The target is a putative XRE-family transcriptional regulator from Actinomycetes: MAPPGIGRLIRLARQRRGLSQYQVADALASCSGNHCVDRNRVARWERGGRVPDPYWRHWLGLVLELPRGRLDQAARISYAQRDYYGRIRR

The starting design is an 87-residue helical minibinder: KKKLKKLKKKLKKALKKFRRLVKRKSSSRDVILAFVKLTRLARAIRNAEGKSEYGREFDRLMKEAPKMSPEEVKKAFLELIKKLLKQ

Structure prediction before any mutation:
């Protein structure tokens, strides 16, 4: 069983808690006070289109009740996957 | 201020609901959504107060939050709210 990238981790944690992507985006914005997050951004994170930075990993940990270390490890996995596939496509 | 008094009344009600949901062991969904309402009201009060001890403590907590665990942030936030409502 390969550990999931951060997008898969976020999606599974959200679904397990019964939250919509909109509800996660709203929770992130409300808790942080930073409204530069919406449903589309959460969807993009879940699909692997972008890796959330350390700032958003903090608030994701709070909202989804995920340890910061687990989010950071999953982000490293996602970056390694993108770097590997980026090298192949070149 | 008249707006501030109304906001504190709303915050007190929201805190009571949040505590009830936690005590009942309600779903994770219900608990986090109730917590989100607490954060929204607490920030509205910070914005409405101008210079205050609560506002300074709120801002300090937000600055330090990324260095804290999620549980530490939640506990500190709830303590801040309780202190505000006791005044």
């Amino acid at each position: 069983m390969a550990p999931p990238g951060i997008g898969r981790l976020i999606r599974l944690a959200r679904q397990r808690r019964g939250l919509s992507q909109y509800q996660v985006a709203d929770a992130l914005a409300s808790c942080s006070g930073n409204h530069c997050v919406d449903r589309n951004r959460v969807a993009r994170w879940e699909r692997g289109g972008r890796v959330p930075d350390p700032y958003w990993r903090h608030w994701l940990g709070l909202v989804l009740e995920l340890p910061r270390g687990r989010l950071d490890q999953a982000a490293r996995i996602s970056y390694a996957q993108r770097d590997y596939y980026g090298r192949i496509r070149r | 201020k008249k707006k501030l008094k109304k906001l504190k009344k709303k915050l007190k009600k929201a805190l009571k609901k949040f505590r009830r949901l936690v005590k009942r062991k309600s779903s994770s969904r219900d608990v986090i959504l109730a917590f989100v309402k607490l954060t929204r009201l607490a920030r509205a009060i910070r914005n409405a107060e101008g210079k205050s001890e609560y506002g300074r403590e709120f801002d300090r907590l937000m600055k330090e939050a990324p260095k804290m665990s999620p549980e530490e942030v939640k506990k500190a936030f709830l303590e801040l709210i309780k202190k505000l409502l006791k005044q």

The site has two parts. Binder helix 2 runs from target Gly18 and Leu19, past Asp26 and Ala27, to a helix end around Ser30 and Cys31. Binder helices 3 and 4 meet target His58, Trp59, Gly61, Leu62 and Glu65. All structures and changes in binding here are computed, not measured. Each trial alters the working design, the best binder so far.

Q: Binder Ala65, in helix 3, rests against target Trp59 and hydrogen-bonds through its backbone to His58. What does p.Ala65Ser do?

A: It is predicted to be beneficial and joins the working design. Ser65 hydrogen-bonds to target His58 and gives up the Trp59 contact. A small hydroxyl probably suits the polar histidine ring, although helix 2 contacts also shift, with binder Ile32 now reaching target Arg17.

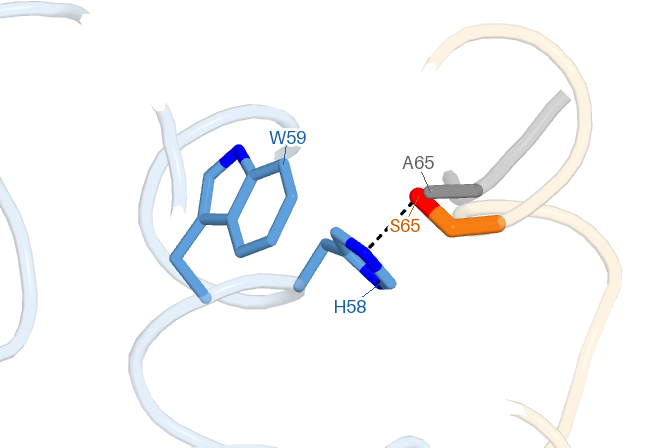
The p.Ala65Ser substitution beside target His58 and Trp59, with the old side chain gray, the new one orange and target residues blue. Each close-up shows one of several predicted models, with close polar atoms joined by dashes; a bond that most other predictions lack is treated as absent in the text.

Q: Binder Ile32, in helix 2, touches target Arg17, Leu19 and Glu65. Binder Lys74, in helix 4, lies against target Leu62 and forms a salt bridge with Glu65. How does p.Ile32Ala/p.Lys74Gly fare?

A: The pair is predicted to be strongly deleterious. No reliable bound arrangement emerges, so new contacts cannot be described. Removing hydrophobic bulk and a charge pair may be responsible, and glycine may also weaken the helix.

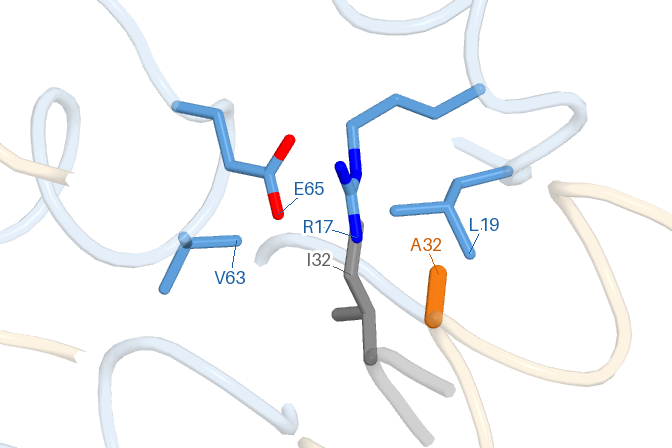
The p.Ile32Ala substitution with target Arg17, Leu19, Val63 and Glu65.

Q: Binder Leu33, in helix 2, contacts target Leu19 and Gln23, while binder Pro66, in helix 3, meets target His58. What follows from p.Leu33Ala/p.Pro66Ser?

A: The prediction is strongly deleterious. Ser66 still meets target His58, but Ala33 has no lasting contact. Lost hydrophobic cover over target Leu19 is the likelier cause, though neither substitution is isolated.

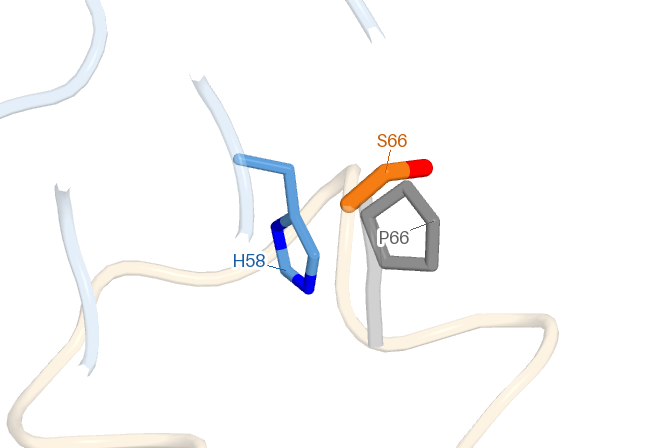
The p.Pro66Ser substitution beside target His58.

Q: Binder Pro66 touches target His58, and binder Pro70, in helix 4, touches target Gly61 and Leu62. What about p.Pro66Phe/p.Pro70Asn?

A: Together they are predicted to be beneficial, and both are carried forward. Phe66 lies against target Tyr55, His58 and Trp59. Asn70 keeps the contact with target Leu62 and hydrogen-bonds to the backbone of Gly61 and Leu66. A ring among aromatic neighbors and an amide beside exposed backbone both plausibly help, but their shares are unknown.

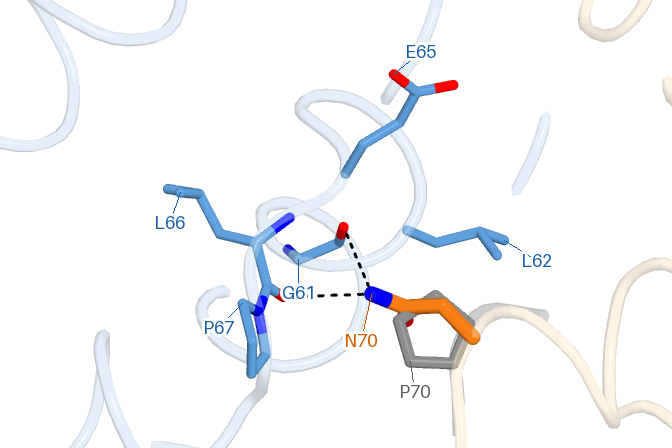
The p.Pro70Asn substitution with target Gly61, Leu62, Glu65, Leu66 and Pro67.

Q: Binder Ser28, in helix 2, contacts target Arg17, while binder Met62, in helix 3, only grazes target Cys31 and Trp59. What does p.Ser28Ala/p.Met62Arg do?

A: It is predicted to be strongly deleterious. Ala28 scarcely reaches target Arg17. Arg62 meets target Trp59 and hydrogen-bonds to the backbone of Ser30, Cys31 and Ser32, while binder Arg43 loses its bonds to the last two. The arginines may be competing for one helix end.

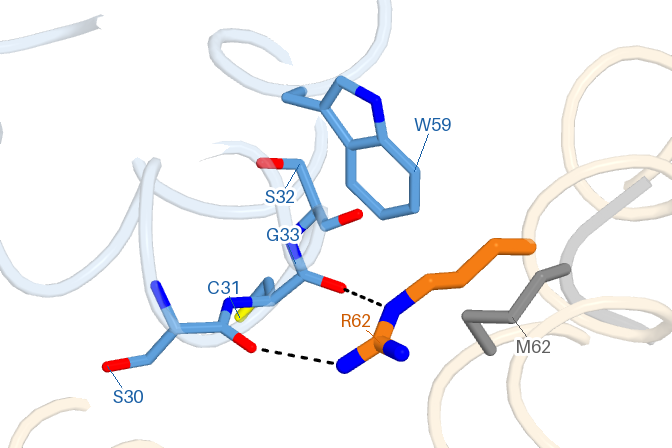
The p.Met62Arg substitution with target Ser30 to Gly33 and Trp59.

Q: Binder Arg40, in helix 2, forms a salt bridge with target Asp26 and a hydrogen bond with Ser30. Binder Glu53, in helix 3, has no regular target partner. How does p.Arg40Lys/p.Glu53Lys compare?

A: The predicted effect is roughly neutral, so the working design stays. Lys40 keeps the salt bridge and rests against target Ser30, while Lys53 remains unengaged. Either positive side chain seems to satisfy target Asp26.

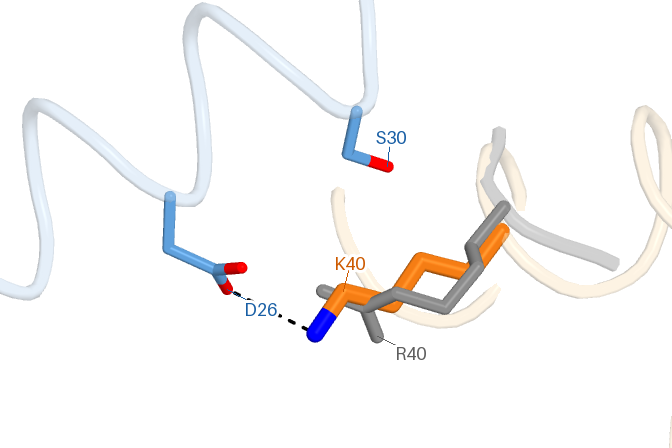
The p.Arg40Lys substitution beside target Asp26 and Ser30.

Q: Binder Arg29, in helix 2, lies over target Gly18 and Leu19 and shares a backbone-to-backbone hydrogen bond with Arg17. Binder Arg40 pairs with target Asp26. What happens with p.Arg29Lys/p.Arg40Lys?

A: This is predicted to be about neutral. Lys29 loses target Gly18 but keeps Leu19 and the backbone bond, and Lys40 keeps the salt bridge. Neither position appears to need arginine's guanidinium group.

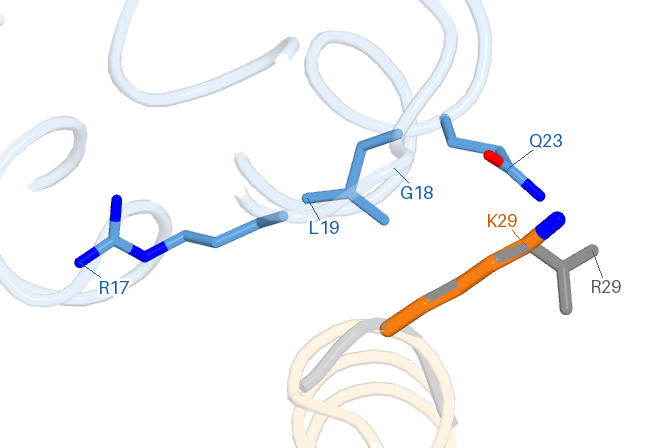
The p.Arg29Lys substitution with target Arg17, Gly18, Leu19 and Gln23.

Q: Binder Val36, in helix 2, sits against target Ala27. What does p.Val36Ala change?

A: Predicted binding is essentially unchanged. Ala36 still reaches target Ala27, and binder Thr39 gains hydrogen bonds to the backbone of target Ser30 and Cys31, which may offset the smaller side chain.

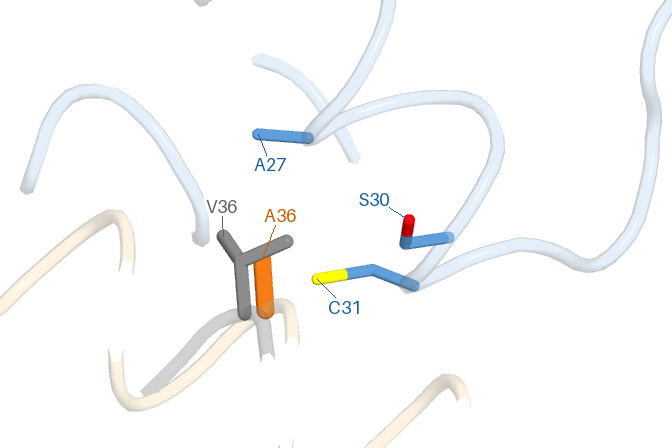
The p.Val36Ala substitution with target Ala27, Ser30 and Cys31.

Q: Binder Met62 lightly brushes target Cys31 and Trp59. What does p.Met62Arg do alone?

A: By itself, it is predicted to be strongly deleterious. Arg62 again bonds to the backbone of target Ser30 through Ser32. Meanwhile, binder Thr39 loses its contact with target Cys31, binder Arg43 its bond to that residue, and binder Arg40 its bond to target Ser30. The new bonds apparently come at the expense of existing ones, perhaps by crowding positive charge.

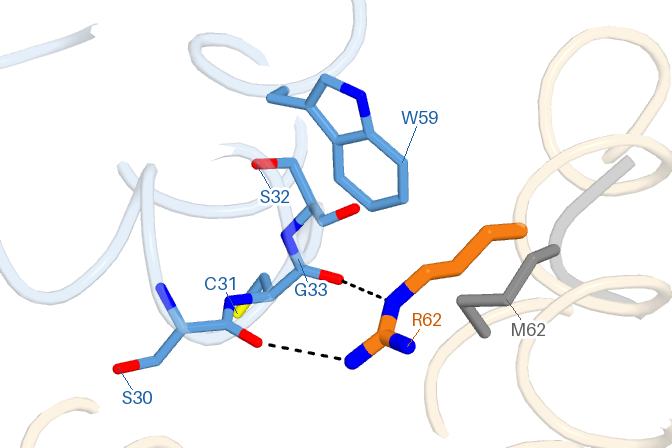
The p.Met62Arg substitution near target Ser30 to Gly33 and Trp59.

Q: Binder Arg40 engages target Asp26 and Ser30, whereas binder Lys67, in helix 3, makes no consistent contact. How does p.Arg40Lys/p.Lys67Gly fare?

A: A roughly neutral effect is predicted. Lys40 retains both target partners and Gly67 has none, so the interface chemistry seems preserved.

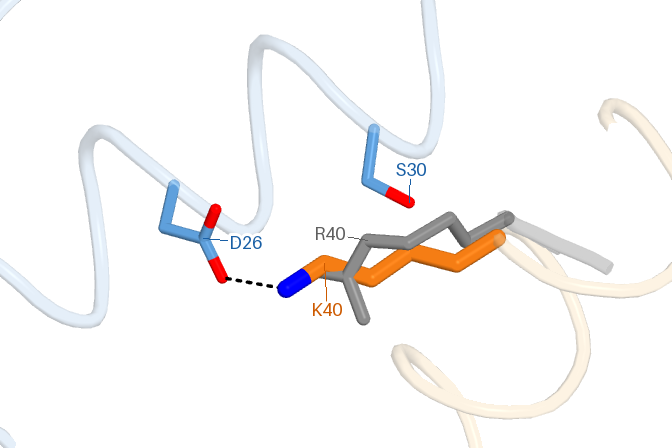
The p.Arg40Lys substitution near target Asp26 and Ser30.

Q: Binder Arg29 meets target Arg17, Gly18 and Leu19. What about p.Arg29Lys on its own?

A: It is predicted to be close to neutral. Lys29 keeps the backbone bond to target Arg17 and the contact with Leu19, suggesting that touching Gly18 is dispensable.

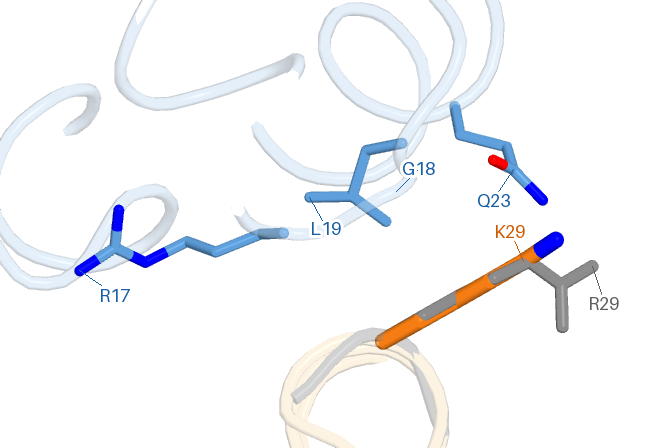
The p.Arg29Lys substitution beside target Arg17 to Leu19 and Gln23.

Q: With binder Arg29 along target Arg17 to Leu19, and binder Met62 skimming target Cys31 and Trp59, what comes of p.Arg29Lys/p.Met62Val?

A: The prediction is about neutral. Lys29 retains only target Leu19, and Val62 settles against target Trp59. Unlike arginine, a short, uncharged side chain at binder position 62 presumably leaves the neighboring hydrogen bonds undisturbed.

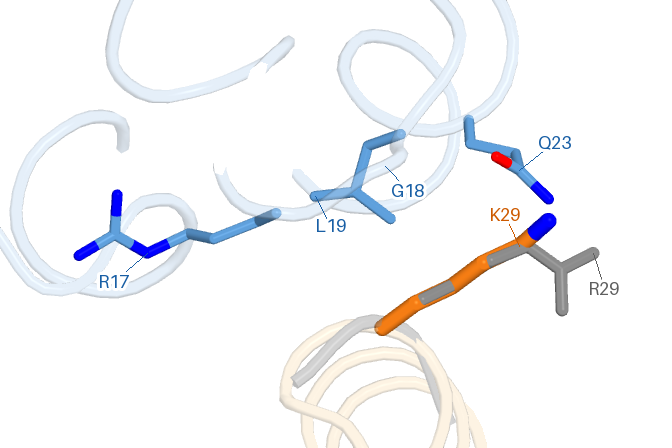
The p.Arg29Lys substitution near target Arg17, Gly18, Leu19 and Gln23.

Q: Binder Ile32 contacts target Arg17, Leu19 and Glu65, and binder Val36 contacts target Ala27. What does p.Ile32Met/p.Val36Ile do?

A: The pair is predicted to be deleterious. Met32 keeps target Glu65 but trades Arg17 and Leu19 for Val63, while Ile36 stays on target Ala27. Flexible methionine may fit less snugly than branched isoleucine, or added bulk at binder position 36 may nudge the helix away.

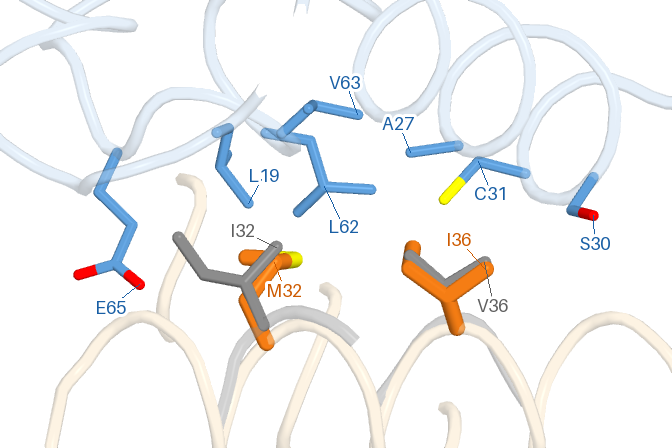
The p.Ile32Met/p.Val36Ile pair with target residues including Leu19, Ala27, Val63 and Glu65.

Q: Binder Leu33 lies against target Leu19 and Gln23, and binder Arg40 engages target Asp26 and Ser30. How does p.Leu33Arg/p.Arg40Asn compare?

A: A deleterious effect is predicted. Arg33 merely grazes target Gln23. Asn40 hydrogen-bonds to target Ser30 but, being uncharged, cannot form the salt bridge. The lost hydrophobic contact, the lost charge pair or both could explain this.

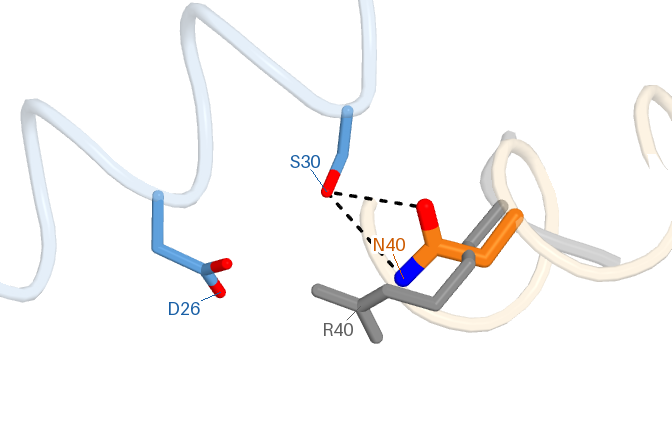
The p.Arg40Asn substitution beside target Asp26 and Ser30.

Q: Binder Arg43, in helix 2, bonds to the backbone of target Cys31 and Ser32 and touches Gly33. Binder Ser65 bonds to target His58. What follows from p.Arg43Lys/p.Ser65Met?

A: This is predicted to be strongly deleterious. Lys43 loses both bonds and hardly reaches target Gly33. Met65 exchanges the His58 bond for contact with target Trp59, which binder Phe66 loses. Lysine probably bridges backbone carbonyls less well than arginine, and methionine may crowd Phe66; either could dominate.

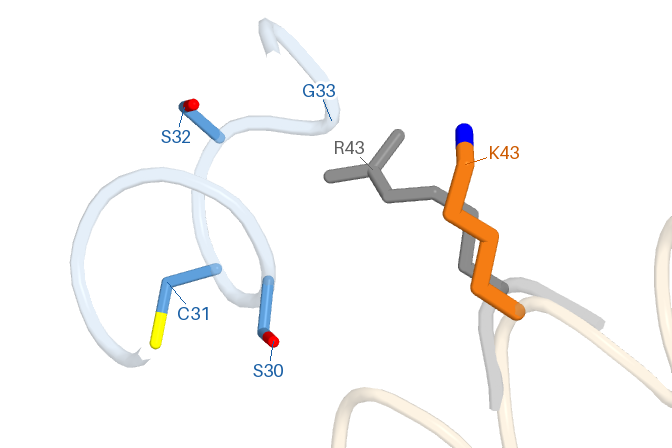
The p.Arg43Lys substitution with target Ser30 to Gly33.

Q: Binder Lys17, in helix 1, has no persistent target contact, while binder Arg40 pairs with target Asp26. What does p.Lys17Arg/p.Arg40Lys do?

A: It is predicted to be roughly neutral. The binder's new Arg17 stays unengaged, and Lys40 holds target Asp26 and Ser30, again suggesting that positive charge suffices there.

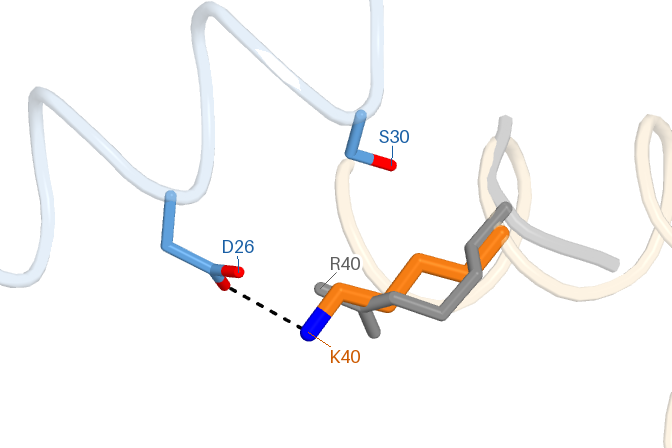
The p.Arg40Lys substitution with target Asp26 and Ser30.

Q: Binder Lys67 lacks a regular target partner. What about p.Lys67Gly alone?

A: The predicted effect is about neutral. Gly67 only brushes target Arg68, and the missing side chain probably contributes little to the interface.

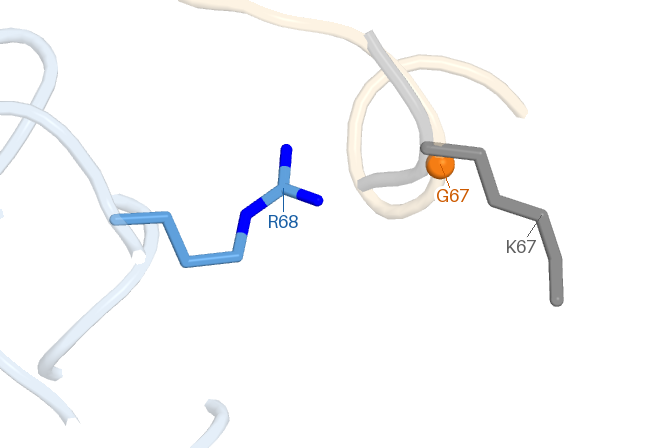
The p.Lys67Gly substitution near target Arg68.

Q: Binder Ser28 touches target Arg17, and binder Arg43 bonds to the backbone of target Cys31 and Ser32. How does p.Ser28Lys/p.Arg43Leu fare?

A: The pair is predicted to be strongly deleterious, and the binder can no longer be placed with confidence. Leucine's side chain cannot donate hydrogen bonds, and Lys28 may repel target Arg17, but both explanations rest on chemistry alone.

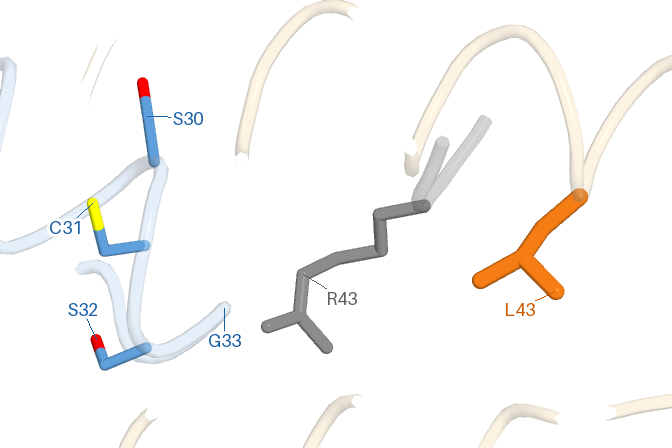
The p.Arg43Leu substitution, overlaid on the earlier design's pose, with target Ser30 to Gly33.

Q: Binder Arg29 covers target Gly18 and Leu19 and shares a backbone bond with Arg17. What does p.Arg29Tyr do?

A: It is predicted to be about neutral. Tyr29 keeps target Gly18 and Leu19, loses the Arg17 bond and gains one to Gln23, which binder Leu33 stops touching. The gains and losses seem to balance.

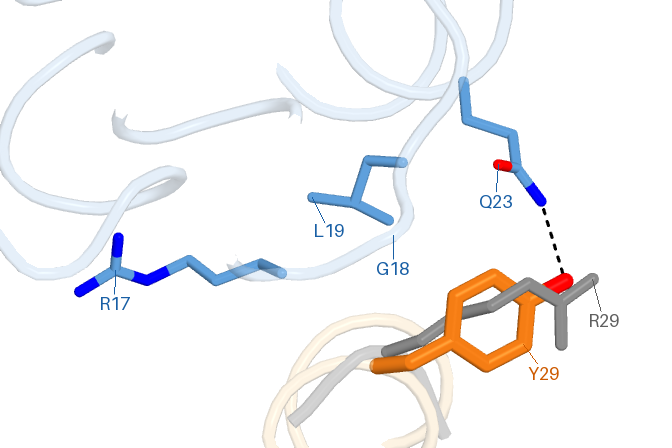
The p.Arg29Tyr substitution with target Arg17, Gly18, Leu19 and Gln23.

The best design overall carries p.Ala65Ser/p.Pro66Phe/p.Pro70Asn. It is predicted to bind better than the start, with a confidently modelled interface.

Its sequence is: KKKLKKLKKKLKKALKKFRRLVKRKSSSRDVILAFVKLTRLARAIRNAEGKSEYGREFDRLMKESFKMSNEEVKKAFLELIKKLLKQ

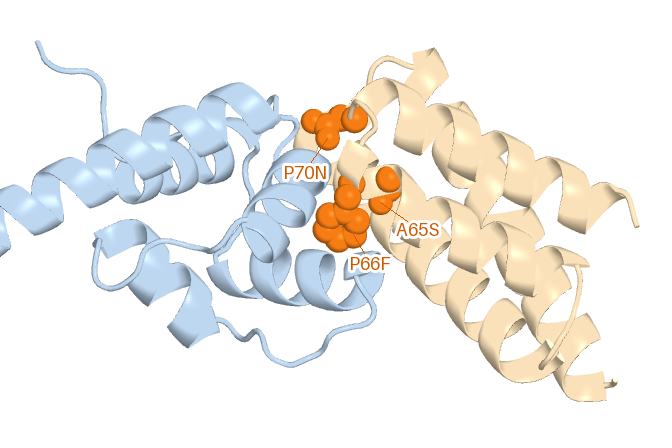
The final complex, with the target pale blue, the binder pale orange and side chains that differ from the start as orange spheres.

Along binder helix 2, the predictions favor branched hydrophobic residues, Ile32 and Leu33, over target Leu19; arginine or lysine at position 40 opposite target Asp26; and Arg43 at the backbone of target Cys31 and Ser32. In helices 3 and 4, they favor small, polar Ser65 beside target His58, and the combination of Phe66 among the target's aromatic rings with Asn70 at its exposed backbone. They also favor keeping binder Lys74 near target Glu65. Apart from Ser65, these preferences are inferred from paired substitutions.

Binder position 29 tolerates lysine or tyrosine, 36 alanine, 62 valine and 67 glycine, without predicted gain. The predictions argue against stripping the hydrophobic contacts around target Leu19, against replacing binder Arg43 and, most directly, against arginine at binder position 62, whose new hydrogen bonds appear to displace those already in place.